Designing a nanobody against limonene-1,2-epoxide hydrolase

The target is limonene-1,2-epoxide hydrolase from Pseudomonadota, an enzyme of a family that opens epoxide rings with water.

Target sequence: MSESGVRPEMTTNIQKVEAFVAAWNEGNAAHIIAAFAPDAIYHNIPMPAVEGKDQIAGTIQGLLAAMTEIDWRIMAIAQAGDGSVLTERVDAFVMGGQRISLPVMGIFEFRDGSIRRWADYFDLESYQRQLAGTTAAE

Starting nanobody sequence: EVQLQASGGGLVQAGGSLRLSCAASRSLSDFILMGWYRQAPGKQRELVASINSEGITNYPDSVKGRFAISRDNAENTVYLQMNSLKPEDTAVYYCNTLDREVRFFWGQGTQVTVSS

This is the structural model for those sequences.
Amino acid sequence: MSESGVRPEMTTNIQKVEAFVAAWNEGNAAHIIAAFAPDAIYHNIPMPAVEGKDQIAGTIQGLLAAMTEIDWRIMAIAQAGDGSVLTERVDAFVMGGQRISLPVMGIFEFRDGSIRRWADYFDLESYQRQLAGTTAAE
Amino acid sequence: EVQLQASGGGLVQAGGSLRLSCAASRSLSDFILMGWYRQAPGKQRELVASINSEGITNYPDSVKGRFAISRDNAENTVYLQMNSLKPEDTAVYYCNTLDREVRFFWGQGTQVTVSS
């Protein structure tokens, strides 16, 4: 069945995550923010969680204002039995003139077709060193 | 929470100079990256200058040699010295900082207008 006329309930959670990553690569803040449930949690695991769509929107807008040349790549993707989507990614972008390349493991939990929780696991010290420019990008 | 107070914008003739200031409510040692960005009407926000915790600076070619970012740790202030200003430098200028938890803080914009 062609997905060009896809009704929202026919789009898989894997497809939703793929579209979400594409929205980051396009710098499309509105599309990214629209994907979250009103009470969603955005959690970069080494950092405090951001709770609620309004707070998440502010965070996304701030990030996108500072990031250029965004090239997030999904290396592996799978759906768990509860409908959660797991990704292995390399998140590449430029920030403050520094080229960043960050391996990430992420989980996307869904409720009613929206992201209820997005959690990313990564090496915070590697990210900090790359942003500081004191170590070659990994 | 971090508060950033940007100032120093205004109207200047081409060839002139301005210095922008960004006063932070916390010690600059808390930040791994500090920077100035600008946004002209109809354009995307772009990096103008950055300085990291070790003092390493970065500039796009469009301003290199004309603009200089610096910091005063005693005053918790980041500066952007803008020399040899051109009409194409006209934009709203924003400062930002990035802490060790990679959280972004943005100051309010300050308008810079360069007349021909």
């Amino acid at each position: 069945m062609s997905e060009s006329g896809v009704r929202p309930e026919m789009t898989t959670n894997i497809q939703k995550v793929e579209a979400f990553v594409a929205a980051w690569n396009e710098g499309n803040a509105a599309h990214i923010i629209a994907a979250f449930a009103p009470d969603a949690i955005y959690h970069n695991i080494p950092m405090p969680a951001v709770e609620g769509k309004d707070q998440i929107a502010g965070t996304i807008q701030g990030l996108l204002a500072a990031m250029t040349e965004i090239d997030w790549r999904i290396m592996a993707i799978a759906q768990a039995g509860d409908g959660s989507v797991l990704t292995e990614r390399v998140d590449a972008f430029v920030m403050g003139g520094q080229r960043i390349s960050l391996p990430v493991m992420g989980i996307f939990e869904f409720r009613d077709g929206s992201i209820r929780r997005w959690a990313d696991y990564f090496d915070l010290e590697s990210y900090q060193r790359q942003l500081a420019g004191t170590t070659a990008a990994e | 929470e971090v508060q950033l107070q940007a100032s120093g914008g205004g109207l200047v003739q081409a060839g002139g100079s301005l210095r922008l200031s960004c006063a932070a409510s916390r010690s600059l040692s808390d930040f791994i990256l500090m920077g100035w960005y600008r946004q002209a009407p109809g354009k995307q926000r772009e990096l103008v200058a950055s300085i990291n915790s070790e003092g390493i600076t970065n500039y796009p070619d469009s301003v290199k040699g004309r603009f200089a970012i610096s910091r005063d740790n005693a005053e918790n202030t980041v500066y952007l010295q803008m020399n040899s200003l051109k009409p194409e430098d006209t934009a709203v200028y924003y400062c930002n900082t990035l802490d060790r938890e990679v959280r972004f803080f943005w100051g309010q914009g300050t308008q810079v207008t360069v007349s021909s």

The site on the target includes a helical stretch from G62 to A66, another from L124 to A132, strand and loop residues from M95 to Q98, and the loop residue M47. Much of this surface is nonpolar side chain or exposed backbone. Numbering runs sequentially along each chain and follows no antibody scheme. Every structure here, and every gain, loss or tie, is computed rather than measured.

In the starting model, the nanobody's CDR1 lies against target Q128 and L131, CDR2 reaches G96 and A132, and CDR3 spans both helical stretches. Framework residues cover target A65, A66 and G96. Each mutant is made from the best design so far and compared with it, and every substitution is in the nanobody.

The first mutant, I32R in CDR1, ranks worse than the starting design. Isoleucine rests against target Q128 and L131, whereas the arginine mutant cannot be placed reliably. A long, charged side chain is probably a poor partner for the nonpolar L131.

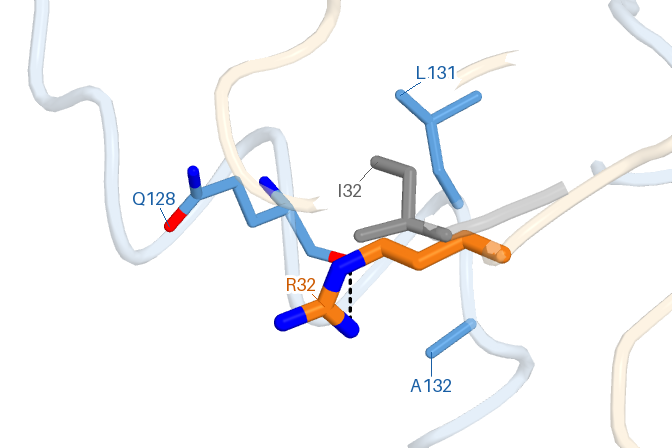
I32R near target Q128, L131 and A132, with the old side chain gray, the new one orange and the target's residues blue. Only one of the repeated predictions is pictured each time, with dashes for its possible hydrogen bonds; the text goes by what most predictions agree on, which may be fewer bonds.

R100Q, in CDR3, leaves predicted affinity about the same. Both residues hydrogen bond to target Q128 through their own backbone, which may explain why the positive charge is dispensable. Arginine stays.

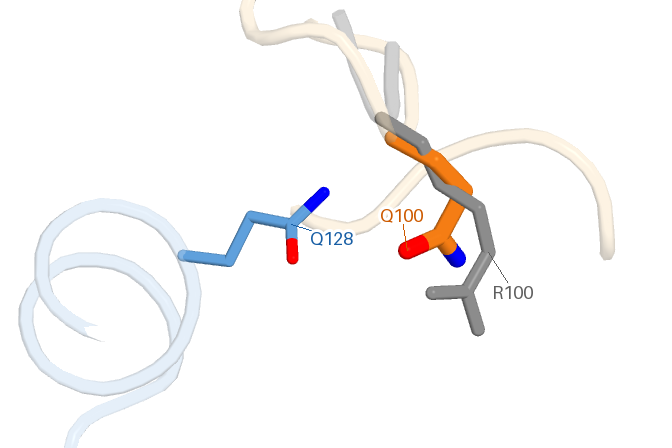
R100Q shown with target Q128.

With L98M, also in CDR3, predicted affinity is lower. Leucine contacts target L131, but the model gives no trustworthy arrangement with methionine. Both are hydrophobic, so the longer reach of methionine may be the difficulty.

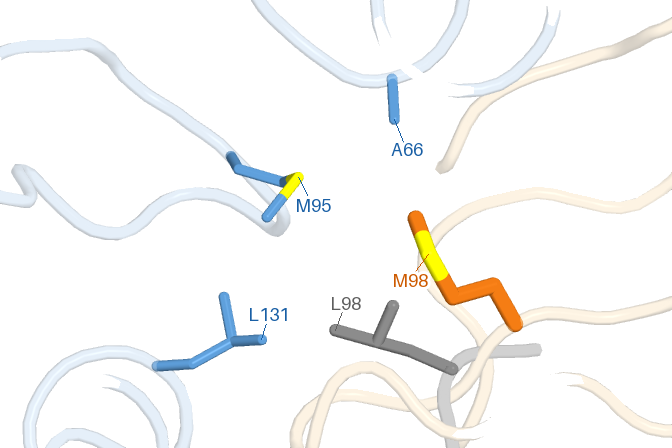
L98M among target A66, M95 and L131.

L98N is predicted to bind better and becomes the best design so far. Asparagine gives up the leucine's contact with target L131 and only grazes M95, while nanobody I32 gains a contact with target A132. The asparagine's own contacts do not explain the gain. Possibly a smaller residue lets its neighbors settle more comfortably.

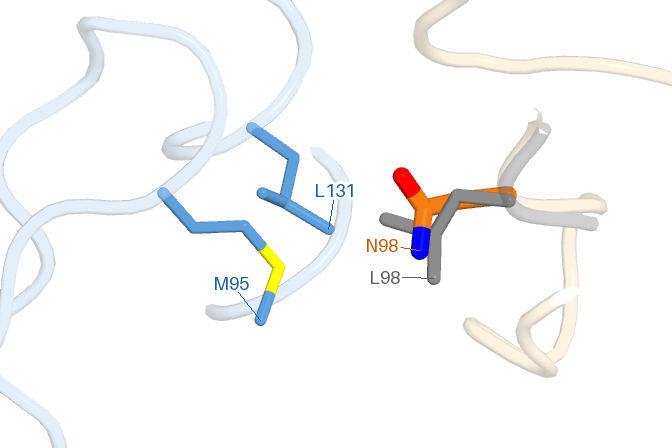
L98N beside target M95 and L131.

On this new background, N98T is predicted to be harmless but no help, so asparagine is kept. A glancing contact with target M95 becomes an equally light one with L131. Elsewhere, nanobody E54 gains target T134, while I32 loses A132 and F104 loses A66. Either small polar residue seems to serve at 98.

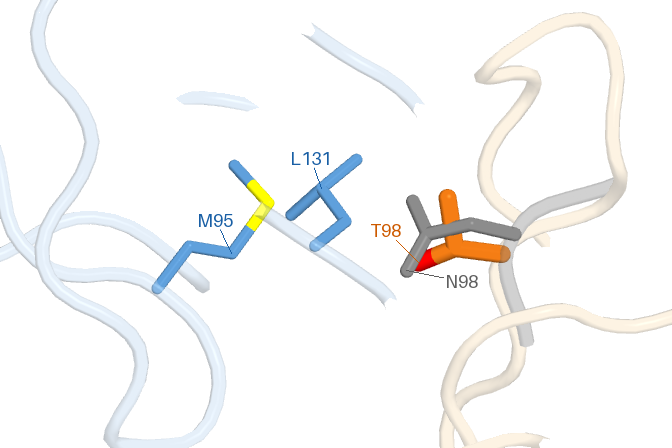
N98T with target M95 and L131.

I32W is expected to be a weaker binder. Isoleucine now sits against target Q128, L131 and A132, and with tryptophan the placement becomes uncertain. The broad indole ring may be too large for this face of the helix.

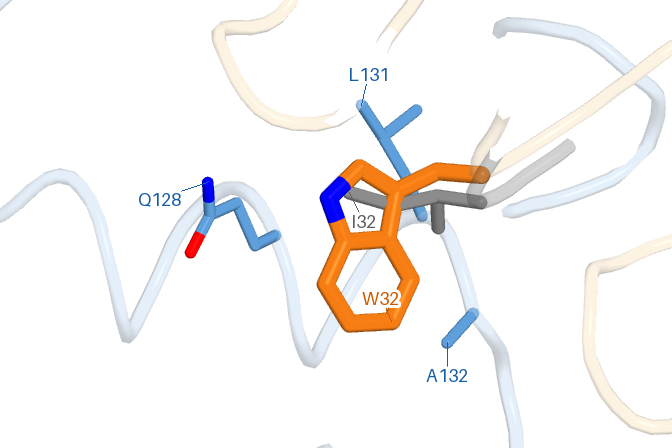
I32W next to target Q128, L131 and A132.

V102A, in CDR3, raises predicted affinity and is carried forward with L98N. Valine touches target M47, L124, Y127 and L131, and alanine retains only Y127. However, nanobody R103 now meets target M47, and F104 meets G62. Removing two methyl groups plausibly lets the loop seat itself differently, so a residue with fewer contacts can still make a better interface.

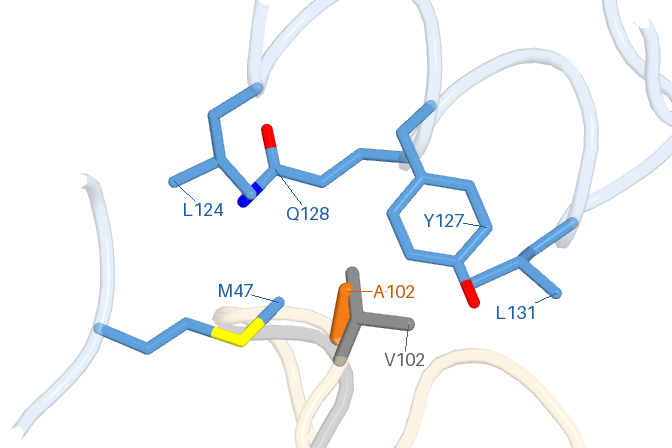
V102A surrounded by target M47, L124, Y127, Q128 and L131.

The neighboring substitution R103P ranks far worse. Arginine lies against target M47, while proline makes no lasting contact. Nanobody L33 picks up target M95, but N98 loses L131, which it contacts in the best design so far. A102 also loses Y127, and F104 loses G62. Proline restricts the backbone and lacks an amide hydrogen, and losses spread along CDR3 suggest that it distorts the loop.

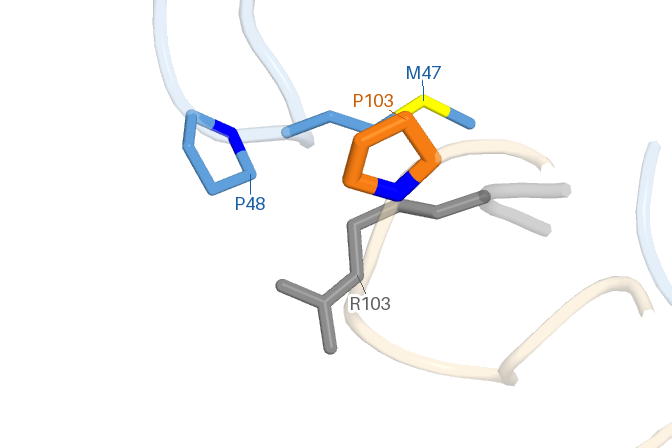
R103P near target M47 and P48.

I32F is predicted to be harmful. Of the isoleucine's partners, target Q128, L131 and A132, phenylalanine keeps only Q128, and nanobody W106 loses its packing against target G62. As with tryptophan, an aromatic ring appears to fit less well than a compact aliphatic chain.

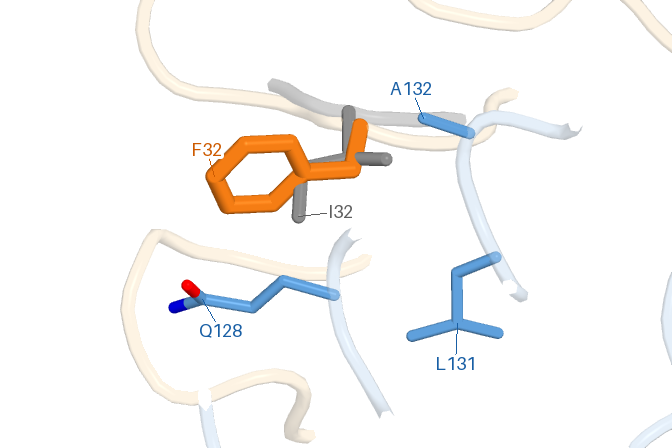
I32F alongside target Q128, L131 and A132.

For L33T, at the next position in CDR1, predicted affinity is lower. Leucine lies against target G96, whereas threonine touches L131 instead. Glycine has no side chain, so its backbone is open to close packing, and the shorter, more polar threonine may be unable to cover it.

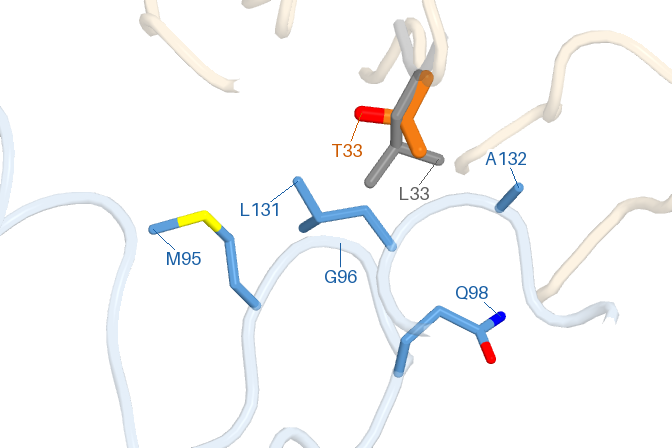
L33T amid target M95, G96, Q98, L131 and A132.

L33I ranks worse as well, although isoleucine keeps the contact with target G96. The contacts therefore offer no explanation. Threonine and isoleucine both branch at the beta carbon, next to the backbone, and this position may prefer leucine's more distant branch.

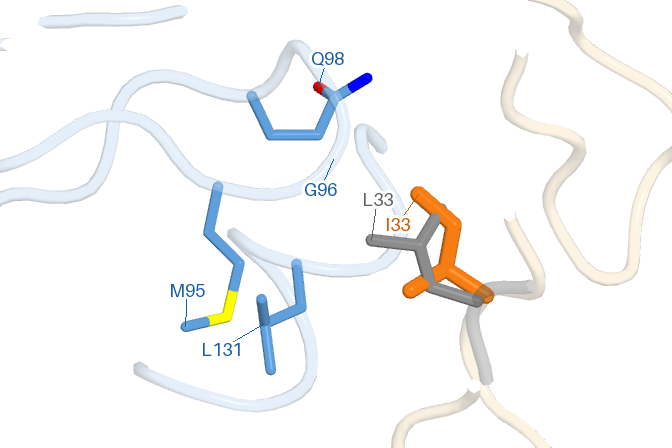
L33I with target M95, G96, Q98 and L131.

F104W, in CDR3, is expected to be a much weaker binder. Phenylalanine rests on target G62 and L63, but the tryptophan mutant has no dependable modelled position. The likely reading is that there is little spare room against this helix.

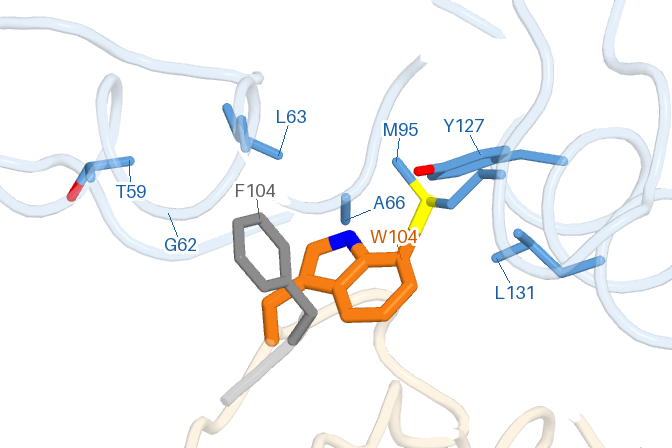
F104W among target T59, G62, L63, A66, M95, Y127 and L131.

F104D is predicted to bind worse. Aspartate merely brushes target G62 and L63, and nanobody N98 loses L131, although N58 gains target G97. A carboxylate is costly to remove from water, and this nonpolar patch probably offers it little in return.

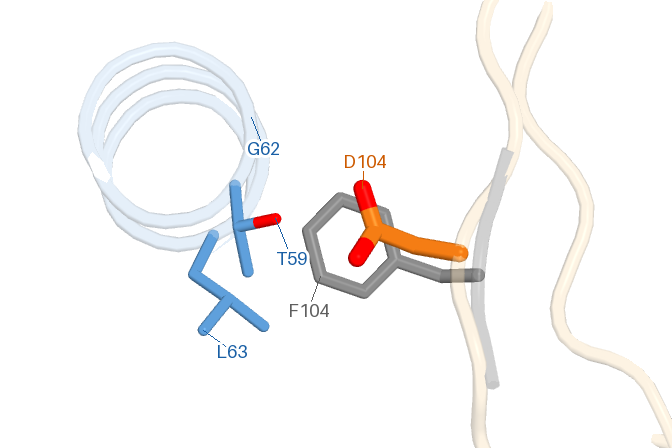
F104D beside target T59, G62 and L63.

S50M, in CDR2, makes predicted affinity far lower. Serine sits against target G96 and hydrogen bonds to its backbone, while the methionine mutant cannot be positioned with any certainty. Methionine both removes the hydroxyl and adds bulk, and either change could be responsible.

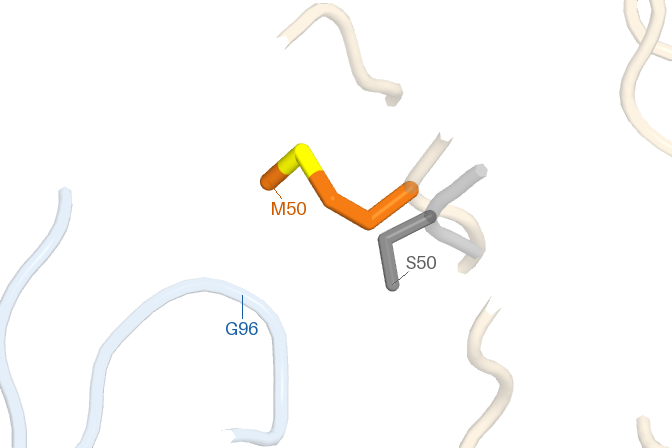
S50M shown with target G96.

F104L is predicted to bind far better and joins L98N/V102A in the best design so far. The phenylalanine's contacts with target G62 and L63 give way to leucine contacts with L63 and A66, while nanobody I32 loses A132. Leucine keeps the hydrophobic character that aspartate lacks and is smaller than either aromatic residue, which probably lets it nestle between successive turns of the helix.

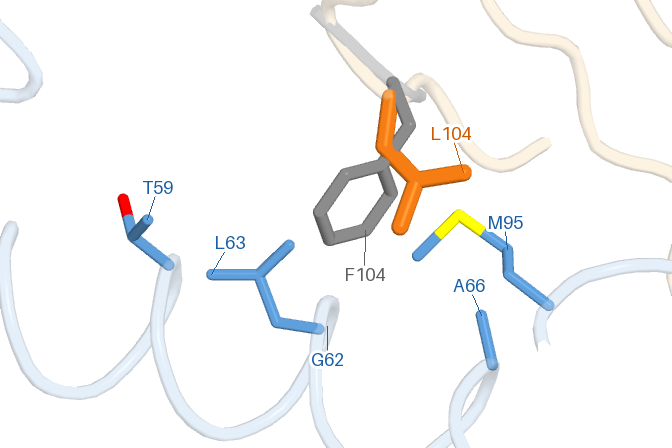
F104L near target T59, G62, L63, A66 and M95.

I32L ranks about the same, and isoleucine stays. Leucine keeps the contacts with target Q128 and L131 and adds A132, with no predicted benefit. Unlike position 33, this one seems to accept either isomer.

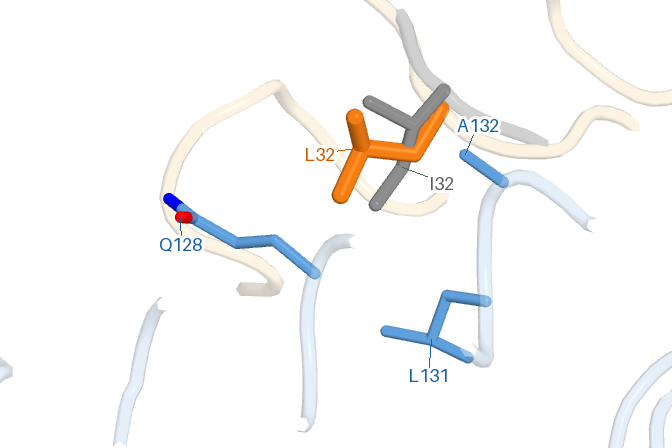
I32L against target Q128, L131 and A132.

The best design overall is L98N/V102A/F104L. It ranks far better than the starting design, and its interface is predicted with confidence. All three substitutions are in CDR3, and each makes a side chain smaller.

Final nanobody sequence: EVQLQASGGGLVQAGGSLRLSCAASRSLSDFILMGWYRQAPGKQRELVASINSEGITNYPDSVKGRFAISRDNAENTVYLQMNSLKPEDTAVYYCNTNDREARLFWGQGTQVTVSS

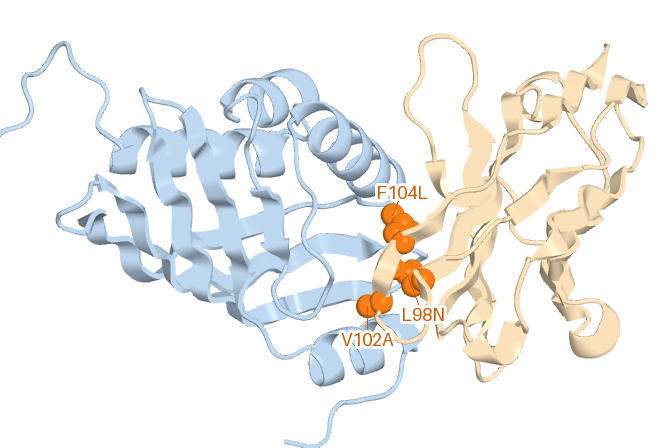
The whole final complex, with the target pale blue, the nanobody pale orange and the side chains that differ from the start as orange spheres.

What the predictions favor against this target is a close fit from side chains of modest size. At target L63 and A66, they favor a medium aliphatic residue at nanobody position 104, with leucine the best of those tried. Framework Y37, R45 and W106 also cover that helix, and W106 hydrogen bonds to the backbone of target G62, though these positions are untested. Around target G96, the predictions favor leucine at 33 and serine at 50, whose hydrogen bond to the backbone is accompanied by another from Y37.

Along the helix bearing target Y127, Q128 and L131, the preferred nanobody residues are isoleucine or leucine at 32, a small polar residue at 98 and alanine at 102. Position 100 bonds through its backbone and accepts arginine or glutamine. Nanobody N52 bonds to the backbone of target A132, and R103 rests on target M47. The changes predicted to be worth avoiding are aromatic rings or arginine at 32, beta-branched residues at 33, methionine at 50 or 98, proline at 103, and tryptophan or aspartate at 104.